# Antibody recognition of dynein light chain roadblock

The target was dynein light chain roadblock from Gnathostomata: MVGEAAAVLPGSAEVEETLKRIQSQKGVQGIIVVNSEGIPIKSTMDNSTTIQYAGLMHSFIMKARSTVRDIDPQNDLTFLRIRSKKNEIMVAPDKDYFLIVIQNPTE

The starting antibody Fv, numbered sequentially along each chain, was: VH: QVQLVQSGAEVKKPGASVKVSCKASGYTFTDYFMEWVRQAPRQGLEWMGEINLDFGTTRLNQKFKDRVTMTRDTSTSTVYMELSSLRSEDTAVYYCARSGLKIPNLYWGQGTLVTVSS VL: DIVMTQTPLSLSVTPGQPASISCRSSQSLLLLKGRNLLYWYLHKPGQPPQLLIYEASNRASGVPDRFSGSGSGTDFTLKISRVEAEDVGVYYCMQLLKTPYTFGGGTKVEIK

Computed backbone of the complex, before any changes:
């Protein structure tokens, strides 16, 4: 009989603790982790908000990424920040995922 | 297999509170949301609120915001919905339903009848 | 709140015949990439509600292919190609675009 190796899934304890730490920072409204296809895989927010932000921000960052590369093929997008009257949305690529942070506007 | 088993029927007087439980099994509890939906006699379905089972954050229907509380106990895989200051129009069957990020409200509990009468 | 309006309020259908249920939302449920956050449920007597269709047109696992959903934006339709006795119940549409999530008023389907 044999011990089976347990699969380590995205959202392991280390990732979850990191999300909890970021979520606790002043001004952070929520955090969403989205895969390369725009599907949310982890969220600190409600279901409808998660789906809406994941789909819209994935489309936007993919266009931003292609724009940066079209301007300079040796470049790559590392960070996108959108500031509006009611919040600020930060999107960062991280390997095969995108981290989306919704926070209060600076100020 | 996925199961959601709710607490039994309750009879309450106006002004009292009720706490309905929903025990989950057959899946990783914290990977999902739990929705609460009710149906009054001869009425349609009404969404009451949602709890993120991993982070405990809630989104409540403003109609009930001051009267409804949703909590979970990850150690027992159980979700609770408490409705306070009960009125006769709160007589309804209350359902819990598991929602995933891809497919919402796929599995439902059997329902809990709450009757509010003088 | 997004208001969901279903028509008709009831249907009486001869077994084996088609049925069609309409759902209209007060706001567009369409996201970028053609996704519509519209869902169909069947609530049979004595049972909890059952998901039939997610995102307007996708059948949930285990749902017979006689059920189909269509539509986009504000107008959606659930069709049952051949109504069977086990299809009796109240059908609801629901939106997941914005809280509070809201259901249509329901369409009762009965067998003649």
């Amino acid at each position: 009989m044999v011990g089976e190796a347990a699969a380590v899934l995205p959202g392991s304890a280390e990732v979850e603790e990191t999300l909890k730490r970021i979520q606790s920072q002043k001004g952070v409204q929520g955090i969403i982790v989205v895969n390369s296809e725009g599907i949310p895989i982890k969220s600190t927010m409600d279901n409808s908000t998660t789906i809406q932000y994941a789909g819209l921000m994935h489309s936007f960052i993919m266009k931003a990424r292609s724009t940066v590369r079209d301007i300079d093929p040796q470049n790559d997008l590392t960070f996108l920040r959108i500031r509006s009257k009611k919040n600020e949305i930060m999107v960062a690529p991280d390997k095969d995922y995108f981290l989306i942070v919704i926070q209060n506007p600076t100020e | 297999q996925v199961q959601l088993v709710q607490s039994g029927a309750e009879v309450k007087k106006p002004g009292a509170s009720v706490k309905v439980s929903c025990k989950a099994s057959g899946y990783t509890f914290t990977d999902y949301f739990m929705e609460w939906v009710r149906q009054a006699p001869r009425q349609g379905l009404e969404w009451m609120g949602e709890i993120n089972l991993d982070f405990g954050t809630t989104r409540l229907n403003q109609k009930f915001k001051d009267r409804v509380t949703m909590t979970r106990d990850t150690s027992t895989s159980t979700v609770y919905m408490e409705l306070s200051s009960l009125r006769s129009e709160d007589t309804a069957v209350y359902y819990c339903a598991r929602s995933g990020l891809k497919i919402p409200n796929l599995y439902w509990g059997q329902g809990t009848l709450v009757t509010v009468s003088s | 709140d997004i208001v969901m309006t279903q028509t008709p309020l009831s249907l009486s259908v001869t077994p084996g015949q088609p049925a069609s249920i309409s759902c209209r939302s007060s706001q567009s449920l369409l996201l970028l990439k053609g996704r519509n956050l519209l869902y169909w449920y069947l609530h049979k007597p004595g049972q909890p509600p059952q998901l039939l269709i997610y995102e307007a047109s996708n059948r949930a696992s285990g749902v017979p292919d006689r059920f189909s959903g269509s539509g986009s934006g504000t107008d959606f339709t659930l069709k049952i190609s051949r109504v069977e006795a086990e299809d009796v119940g109240v059908y609801y549409c629901m939106q997941l675009l914005k809280t509070p999530y809201t259901f249509g008023g329901g369409t009762k389907v009965e067998i003649k």

Nothing was measured in a laboratory; all structures were predicted, and each effect was judged from the computed interface.

## CDR-H2 and the helix beside the target strand

The first candidate carried heavy-chain F55V, and computed binding went down. In the parent, this CDR-H2 phenylalanine lay against target K20, on a helix, and S43 and T44, at the end of a strand. The variant could not be placed reliably on the target, so its contacts were unknown. Valine, though hydrophobic, was probably too short to span the same surface.

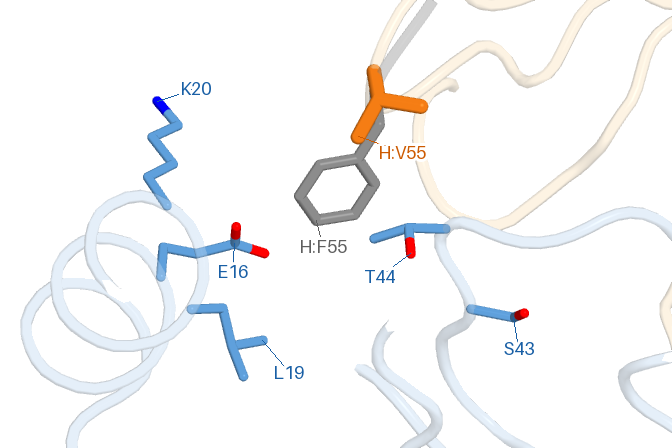
Heavy-chain F55V near target K20, S43 and T44, with the old side chain in gray, the new one in orange and target residues in blue. Each close-up shows one of several predicted models, with close polar atoms joined by dashes; the text counts only contacts that most of the models share.

Heavy-chain F55H also ranked worse than the parent, and its binding geometry was uncertain. Histidine kept a flat ring, but a smaller and more polar one. The surface formed by target K20, S43 and T44 appeared to suit the larger, nonpolar face of phenylalanine better.

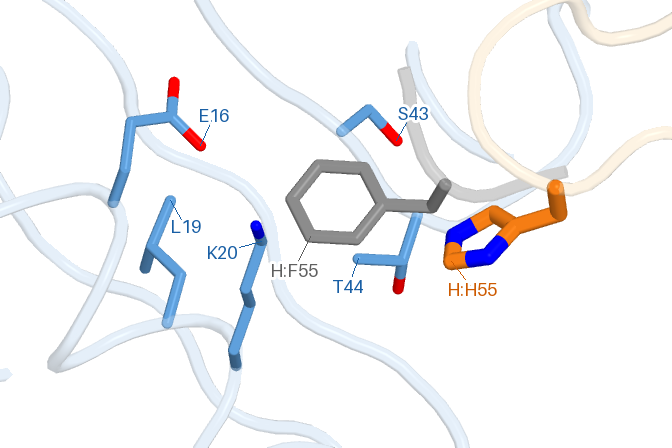
Heavy-chain F55H with target E16, L19, K20, S43 and T44.

Combining heavy-chain F55Y with light-chain A60L/Y101F decreased predicted affinity. These substitutions added a hydroxyl to the CDR-H2 ring, enlarged a CDR-L2 residue that had no consistent target contact, and removed a CDR-L3 hydroxyl where light-chain Y101 had hydrogen-bonded to the backbone of target S48. No dependable structure emerged, and the loss could not be assigned to any one change.

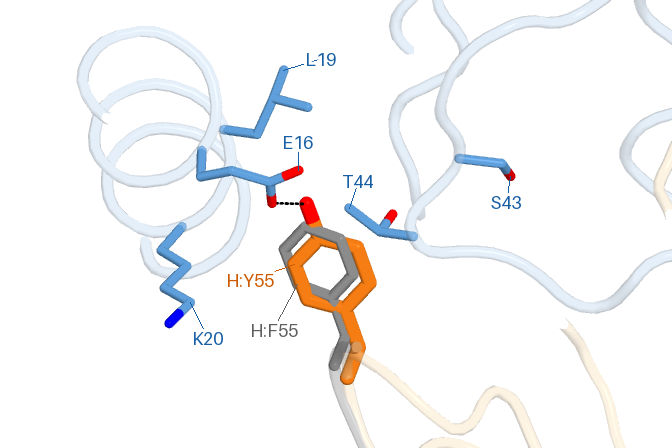
Heavy-chain F55Y beside target L19, K20, S43 and T44.

## The heavy chain around target D46 and N47

Heavy-chain E50D was predicted to destabilize the complex. The parent's CDR-H2 glutamate rested against target D46 and N47 and hydrogen-bonded to the N47 backbone, despite the nearby negative charge of D46. The variant's contacts could not be established. Aspartate is one methylene shorter, so it may have kept the repulsion while falling short of the hydrogen bond.

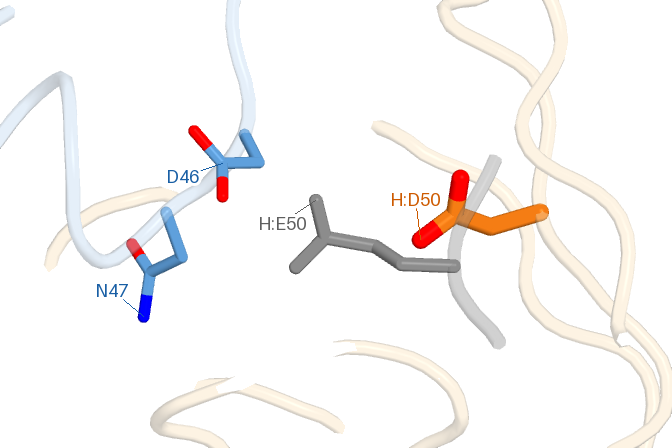
Heavy-chain E50D with target D46 and N47.

With heavy-chain G100R, in CDR-H3, computed binding fell. The glycine had used its backbone to hydrogen-bond to target N47. Glycine allows close approaches and backbone conformations that other residues resist, and arginine may have disturbed either, although the model gave no trustworthy arrangement in which to check this.

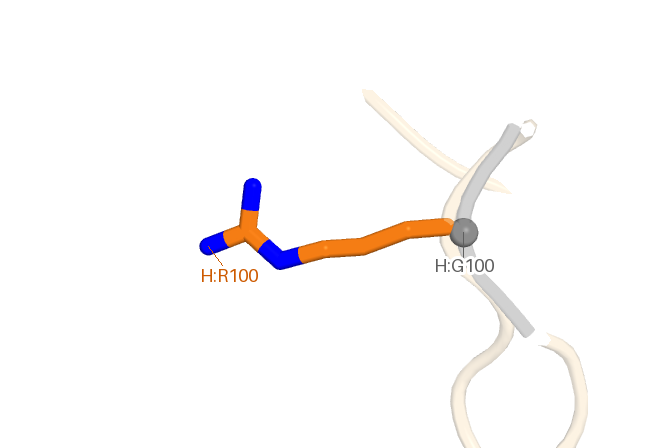
Heavy-chain G100R, with no target residue close enough to be drawn.

The next candidate, heavy-chain E50P, ranked below the parent and had no well-defined binding mode. Proline could not reproduce the glutamate's hydrogen bond to target N47, and it may also have strained the antibody backbone. Removing the like charge beside target D46 was therefore not enough in itself. Together with the aspartate result, this suggested that the position benefited from a polar group with sufficient reach.

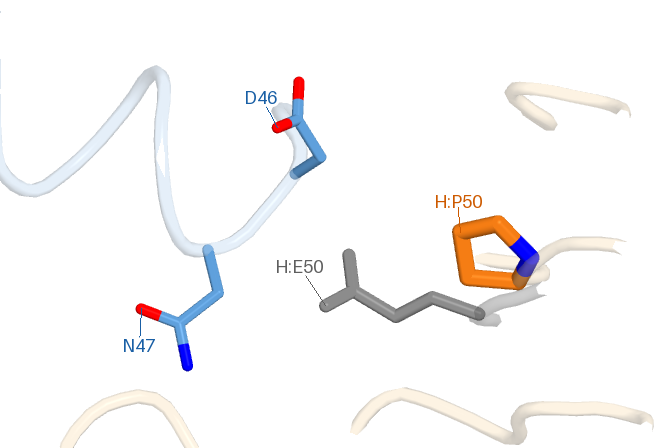
Heavy-chain E50P beside target D46 and N47.

## The light-chain loops and the CDR-H2 salt bridge

Light-chain T99F was expected to reduce affinity. This CDR-L3 threonine only grazed target D46 and S48. The candidate's position on the target was unresolved, but a bulky nonpolar ring was plausibly a poor partner for these small polar residues. Sparse contact did not necessarily mean that there was room to fill.

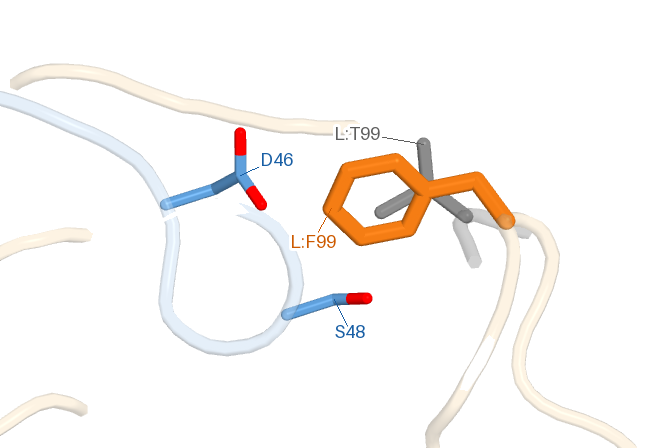
Light-chain T99F with target D46 and S48.

Heavy-chain D54N was paired with light-chain L31F/K33Q, and predicted affinity decreased. In the parent, heavy-chain D54 formed a salt bridge with target K42 while lying near the like-charged target E16. In CDR-L1, light-chain L31 leaned on target Q52, and light-chain K33 brushed target E37 and H58. Asparagine would have given up the salt bridge along with the repulsion. That was one possible cost, but with no reliable complex and simultaneous changes in CDR-L1, the cause remained open.

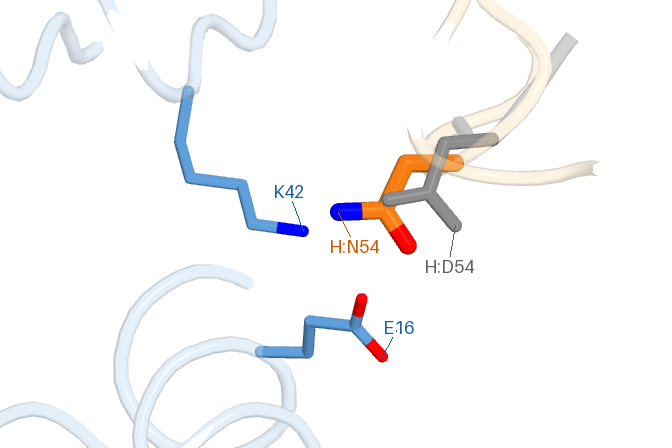
Heavy-chain D54N with target E16 and K42.

Light-chain L96Y, in CDR-L3, lowered computed binding. The leucine made only marginal contact with target N47, S48 and I51, at the beginning of a helix. A larger, rigid tyrosine may have crowded this region, where the heavy chain also made hydrogen bonds, though the variant's placement was too uncertain to show it. The starting design remained the parent.

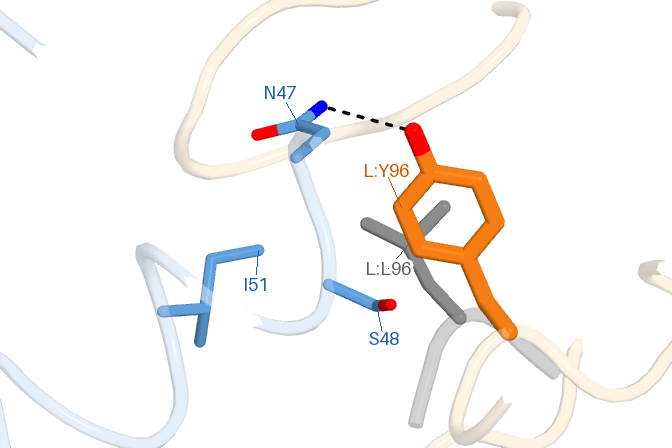
Light-chain L96Y near target N47, S48 and I51.

## CDR-H3 and the surrounding loops

Heavy-chain K102Y increased predicted affinity and was carried forward. Both the old lysine and the new tyrosine lay against target I39, but an aromatic ring probably complemented that hydrophobic side chain better than a flexible, charged chain did. Contacts also appeared elsewhere: heavy-chain F33 reached target M45, light-chain L31 reached target L56, and light-chain L37 reached target Q52. This suggested that the whole Fv had settled more closely onto the target.

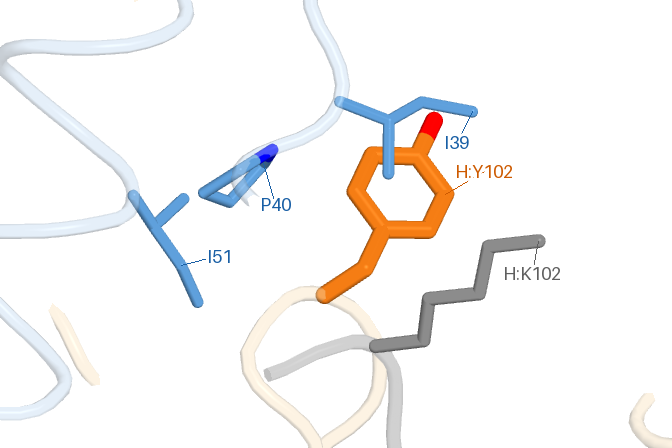
Heavy-chain K102Y with target I39, P40 and I51.

On this new parent, heavy-chain F55H with light-chain Y39R/L96I ranked far worse. Heavy-chain F55 had covered target K20, S43 and T44, light-chain Y39 had lightly touched target I51, and the backbone of light-chain L96 had hydrogen-bonded to target S48. The model found no convincing fit for the candidate. Histidine had already been unfavorable alone. A charge near the hydrophobic target I51 and a β-branched residue in CDR-L3 might have added to the loss, but their effects were not separated.

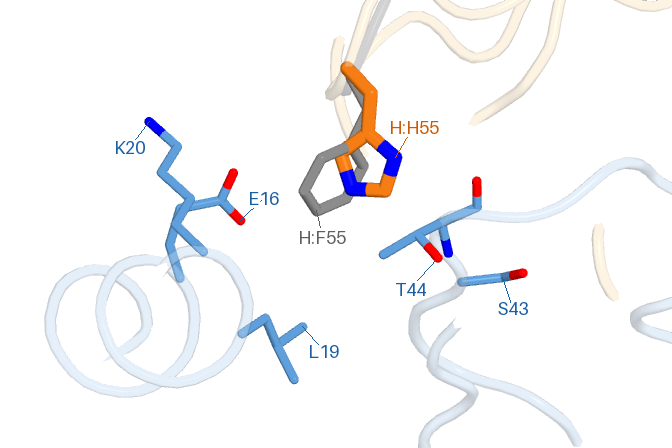
Heavy-chain F55H, with the variant laid onto the earlier design's pose, near target K20, S43 and T44.

Heavy-chain S99E was predicted to destabilize the complex severely. The small CDR-H3 serine had been just within reach of target N47. No new contacts could be read with confidence, but glutamate may have forced bulk and a poorly solvated charge into a confined space, next to the backbone hydrogen bond made by heavy-chain G100.

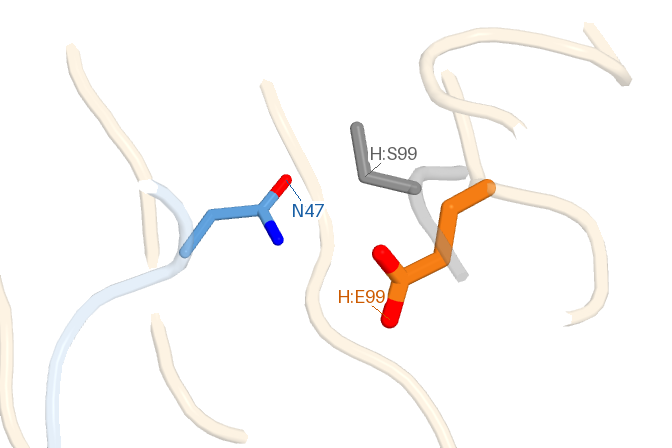
Heavy-chain S99E, with the variant laid onto the earlier design's pose, beside target N47.

With heavy-chain L101F/N105A/L106A, computed binding went up, and this candidate became the parent. Heavy-chain L101 had contacted target P40, I41 and K42. The phenylalanine covered target P40, I41, S43, T50 and I51, bridging the strand and the following helix. Its neighbor, heavy-chain Y102, left target I39 to lie against target I51 and hydrogen-bond to its backbone. Meanwhile, heavy-chain F33 lost its packing with target M45, as did heavy-chain E50 with target D46.

The broader reach of the ring offered a natural explanation, but it was not tested alone. Heavy-chain positions 105 and 106 had no persistent target contact before or after, yet the alanines could have helped by altering the shape of the loop.

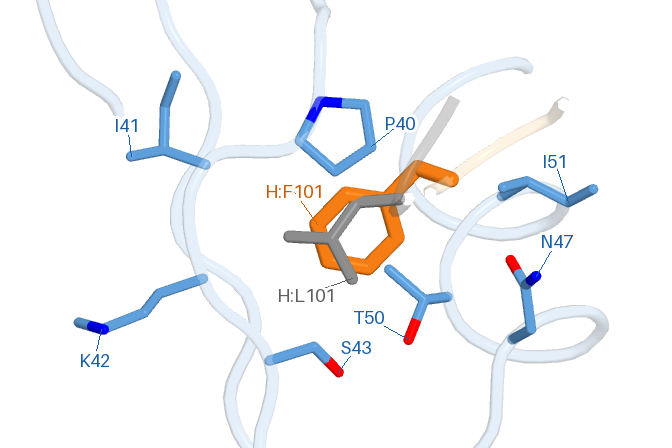
Heavy-chain L101F among target P40, I41, K42, S43, N47, T50 and I51.

## CDR-H1 and CDR-L3 around target M45 to T50

Heavy-chain F33Y/F55Y with light-chain Y101L left predicted affinity about the same, and the parent was retained. In CDR-H1, heavy-chain Y33 kept the contacts with target D46 and N47, added packing against target M45, and hydrogen-bonded to the M45 backbone and to target T50. Heavy-chain Y55 stayed on target S43 and T44 but lost the phenylalanine's contacts with target L19 and K20. Light-chain L101 only skimmed target S48, where the tyrosine had packed and hydrogen-bonded.

Elsewhere, the backbone of light-chain L96 gained a hydrogen bond to target S48, while those from heavy-chain Y102 to target I51 and from light-chain L97 to target Q52 disappeared. The unchanged ranking could have concealed opposing effects.

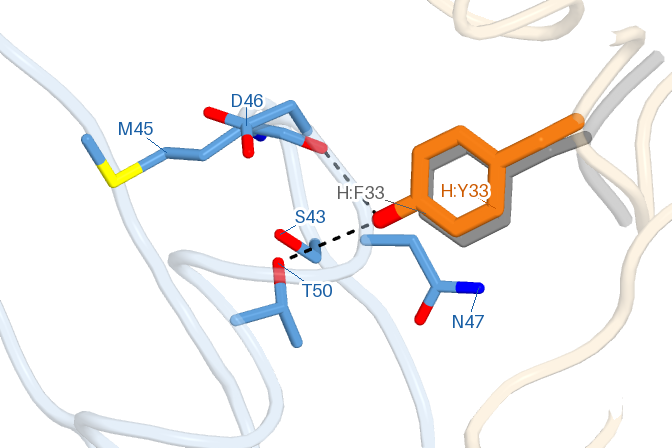
Heavy-chain F33Y with target S43, M45, D46, N47 and T50.

Light-chain Y101L alone was predicted to stabilize the complex, and it was kept. The contacts did not explain the gain. Leucine traded the tyrosine's packing and backbone hydrogen bond at target S48 for a glancing touch, and the hydrogen bonds from heavy-chain Y102 and light-chain L97 were again lost. The comparison did imply that heavy-chain F33Y/F55Y, as a pair, had canceled this benefit in the preceding candidate.

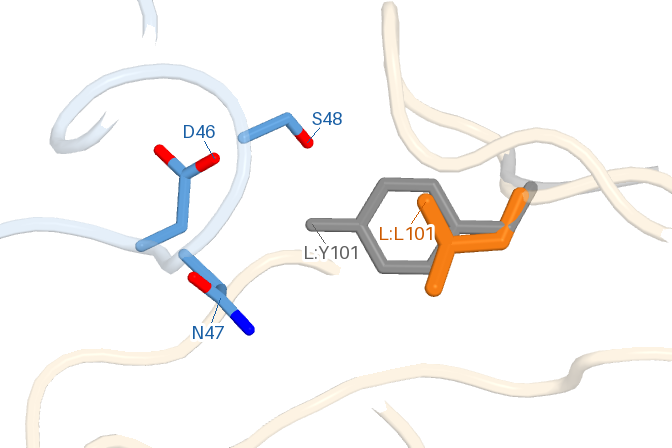
Light-chain Y101L beside target D46, N47 and S48.

Heavy-chain F33Y with light-chain L32V/T99S ranked about level with the new parent and was not adopted. Heavy-chain Y33 again added hydrogen bonds to the target M45 backbone and to target T50. Light-chain V32 contacted target L56 where the leucine had met target G55, and light-chain L31 also reached L56. Light-chain S99 kept a faint contact with target S48 but not with target D46. The added hydrogen bonds may only have repaid the cost of removing water from the hydroxyl, or the light-chain substitutions may have offset them.

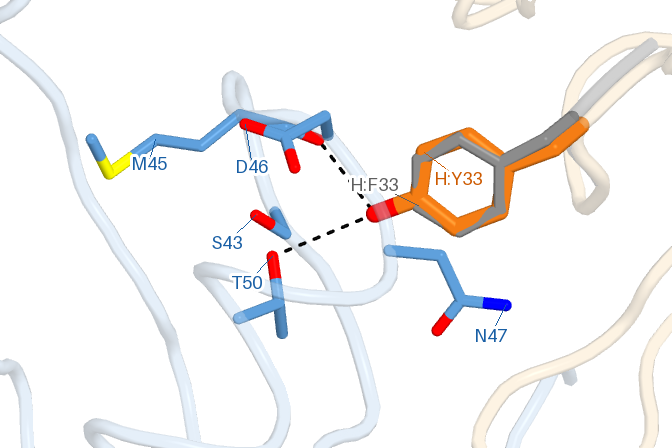
Heavy-chain F33Y near target M45, D46, N47 and T50.

## The interface as a whole

The best design carried heavy-chain L101F/K102Y/N105A/L106A and light-chain Y101L, and it ranked far better than the start in predicted binding. Its sequence was: VH: QVQLVQSGAEVKKPGASVKVSCKASGYTFTDYFMEWVRQAPRQGLEWMGEINLDFGTTRLNQKFKDRVTMTRDTSTSTVYMELSSLRSEDTAVYYCARSGFYIPAAYWGQGTLVTVSS VL: DIVMTQTPLSLSVTPGQPASISCRSSQSLLLLKGRNLLYWYLHKPGQPPQLLIYEASNRASGVPDRFSGSGSGTDFTLKISRVEAEDVGVYYCMQLLKTPLTFGGGTKVEIK

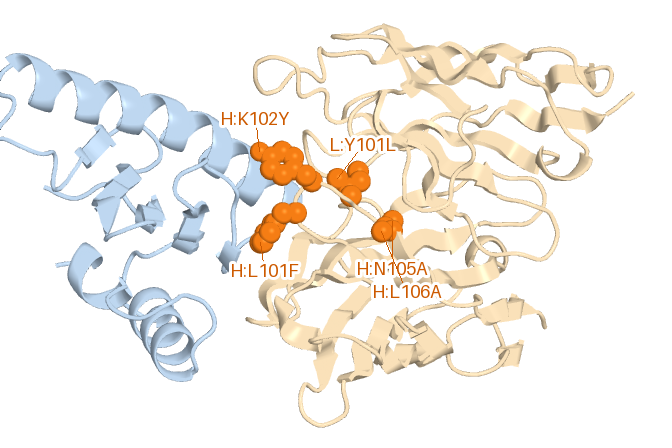
The whole final complex, with the target in pale blue, the binder in pale orange and the side chains that differ from the start as orange spheres.

The predictions favored aromatic side chains in CDR-H3 over the target's hydrophobic P40, I41 and I51. In the confidently modelled final complex, heavy-chain F101 spanned strand and helix, while heavy-chain Y102 lay on target P40 and I51. Heavy-chain F55 covered a separate patch at target L19, K20, S43 and T44. There phenylalanine was preferred to valine or histidine, and tyrosine, tried only in combinations, showed no advantage.

Along target K42 to N47, the favored design kept a closely fitted polar network. Heavy-chain E50, N52 and T57 hydrogen-bonded to the target backbone, heavy-chain D54 and R59 paired with target K42 and D46 respectively, and the backbone of heavy-chain G100 bonded to target N47. Heavy-chain F33 lay over target D46 and N47. The roles of heavy-chain N52, T57 and R59 rested on modelled contacts alone, since they were never varied.

On the light chain, L31, L32, L37 and L96 lined the target helix from N47 to G55, and leucine was preferred to tyrosine at light-chain position 101. The predictions argued against aromatic bulk at light-chain positions 96 and 99, long charged side chains at heavy-chain positions 99 and 100, and aspartate or proline in place of heavy-chain E50. Overall, they favored broad nonpolar coverage of the hydrophobic patches, with the polar contacts around target N47 preserved and uncrowded.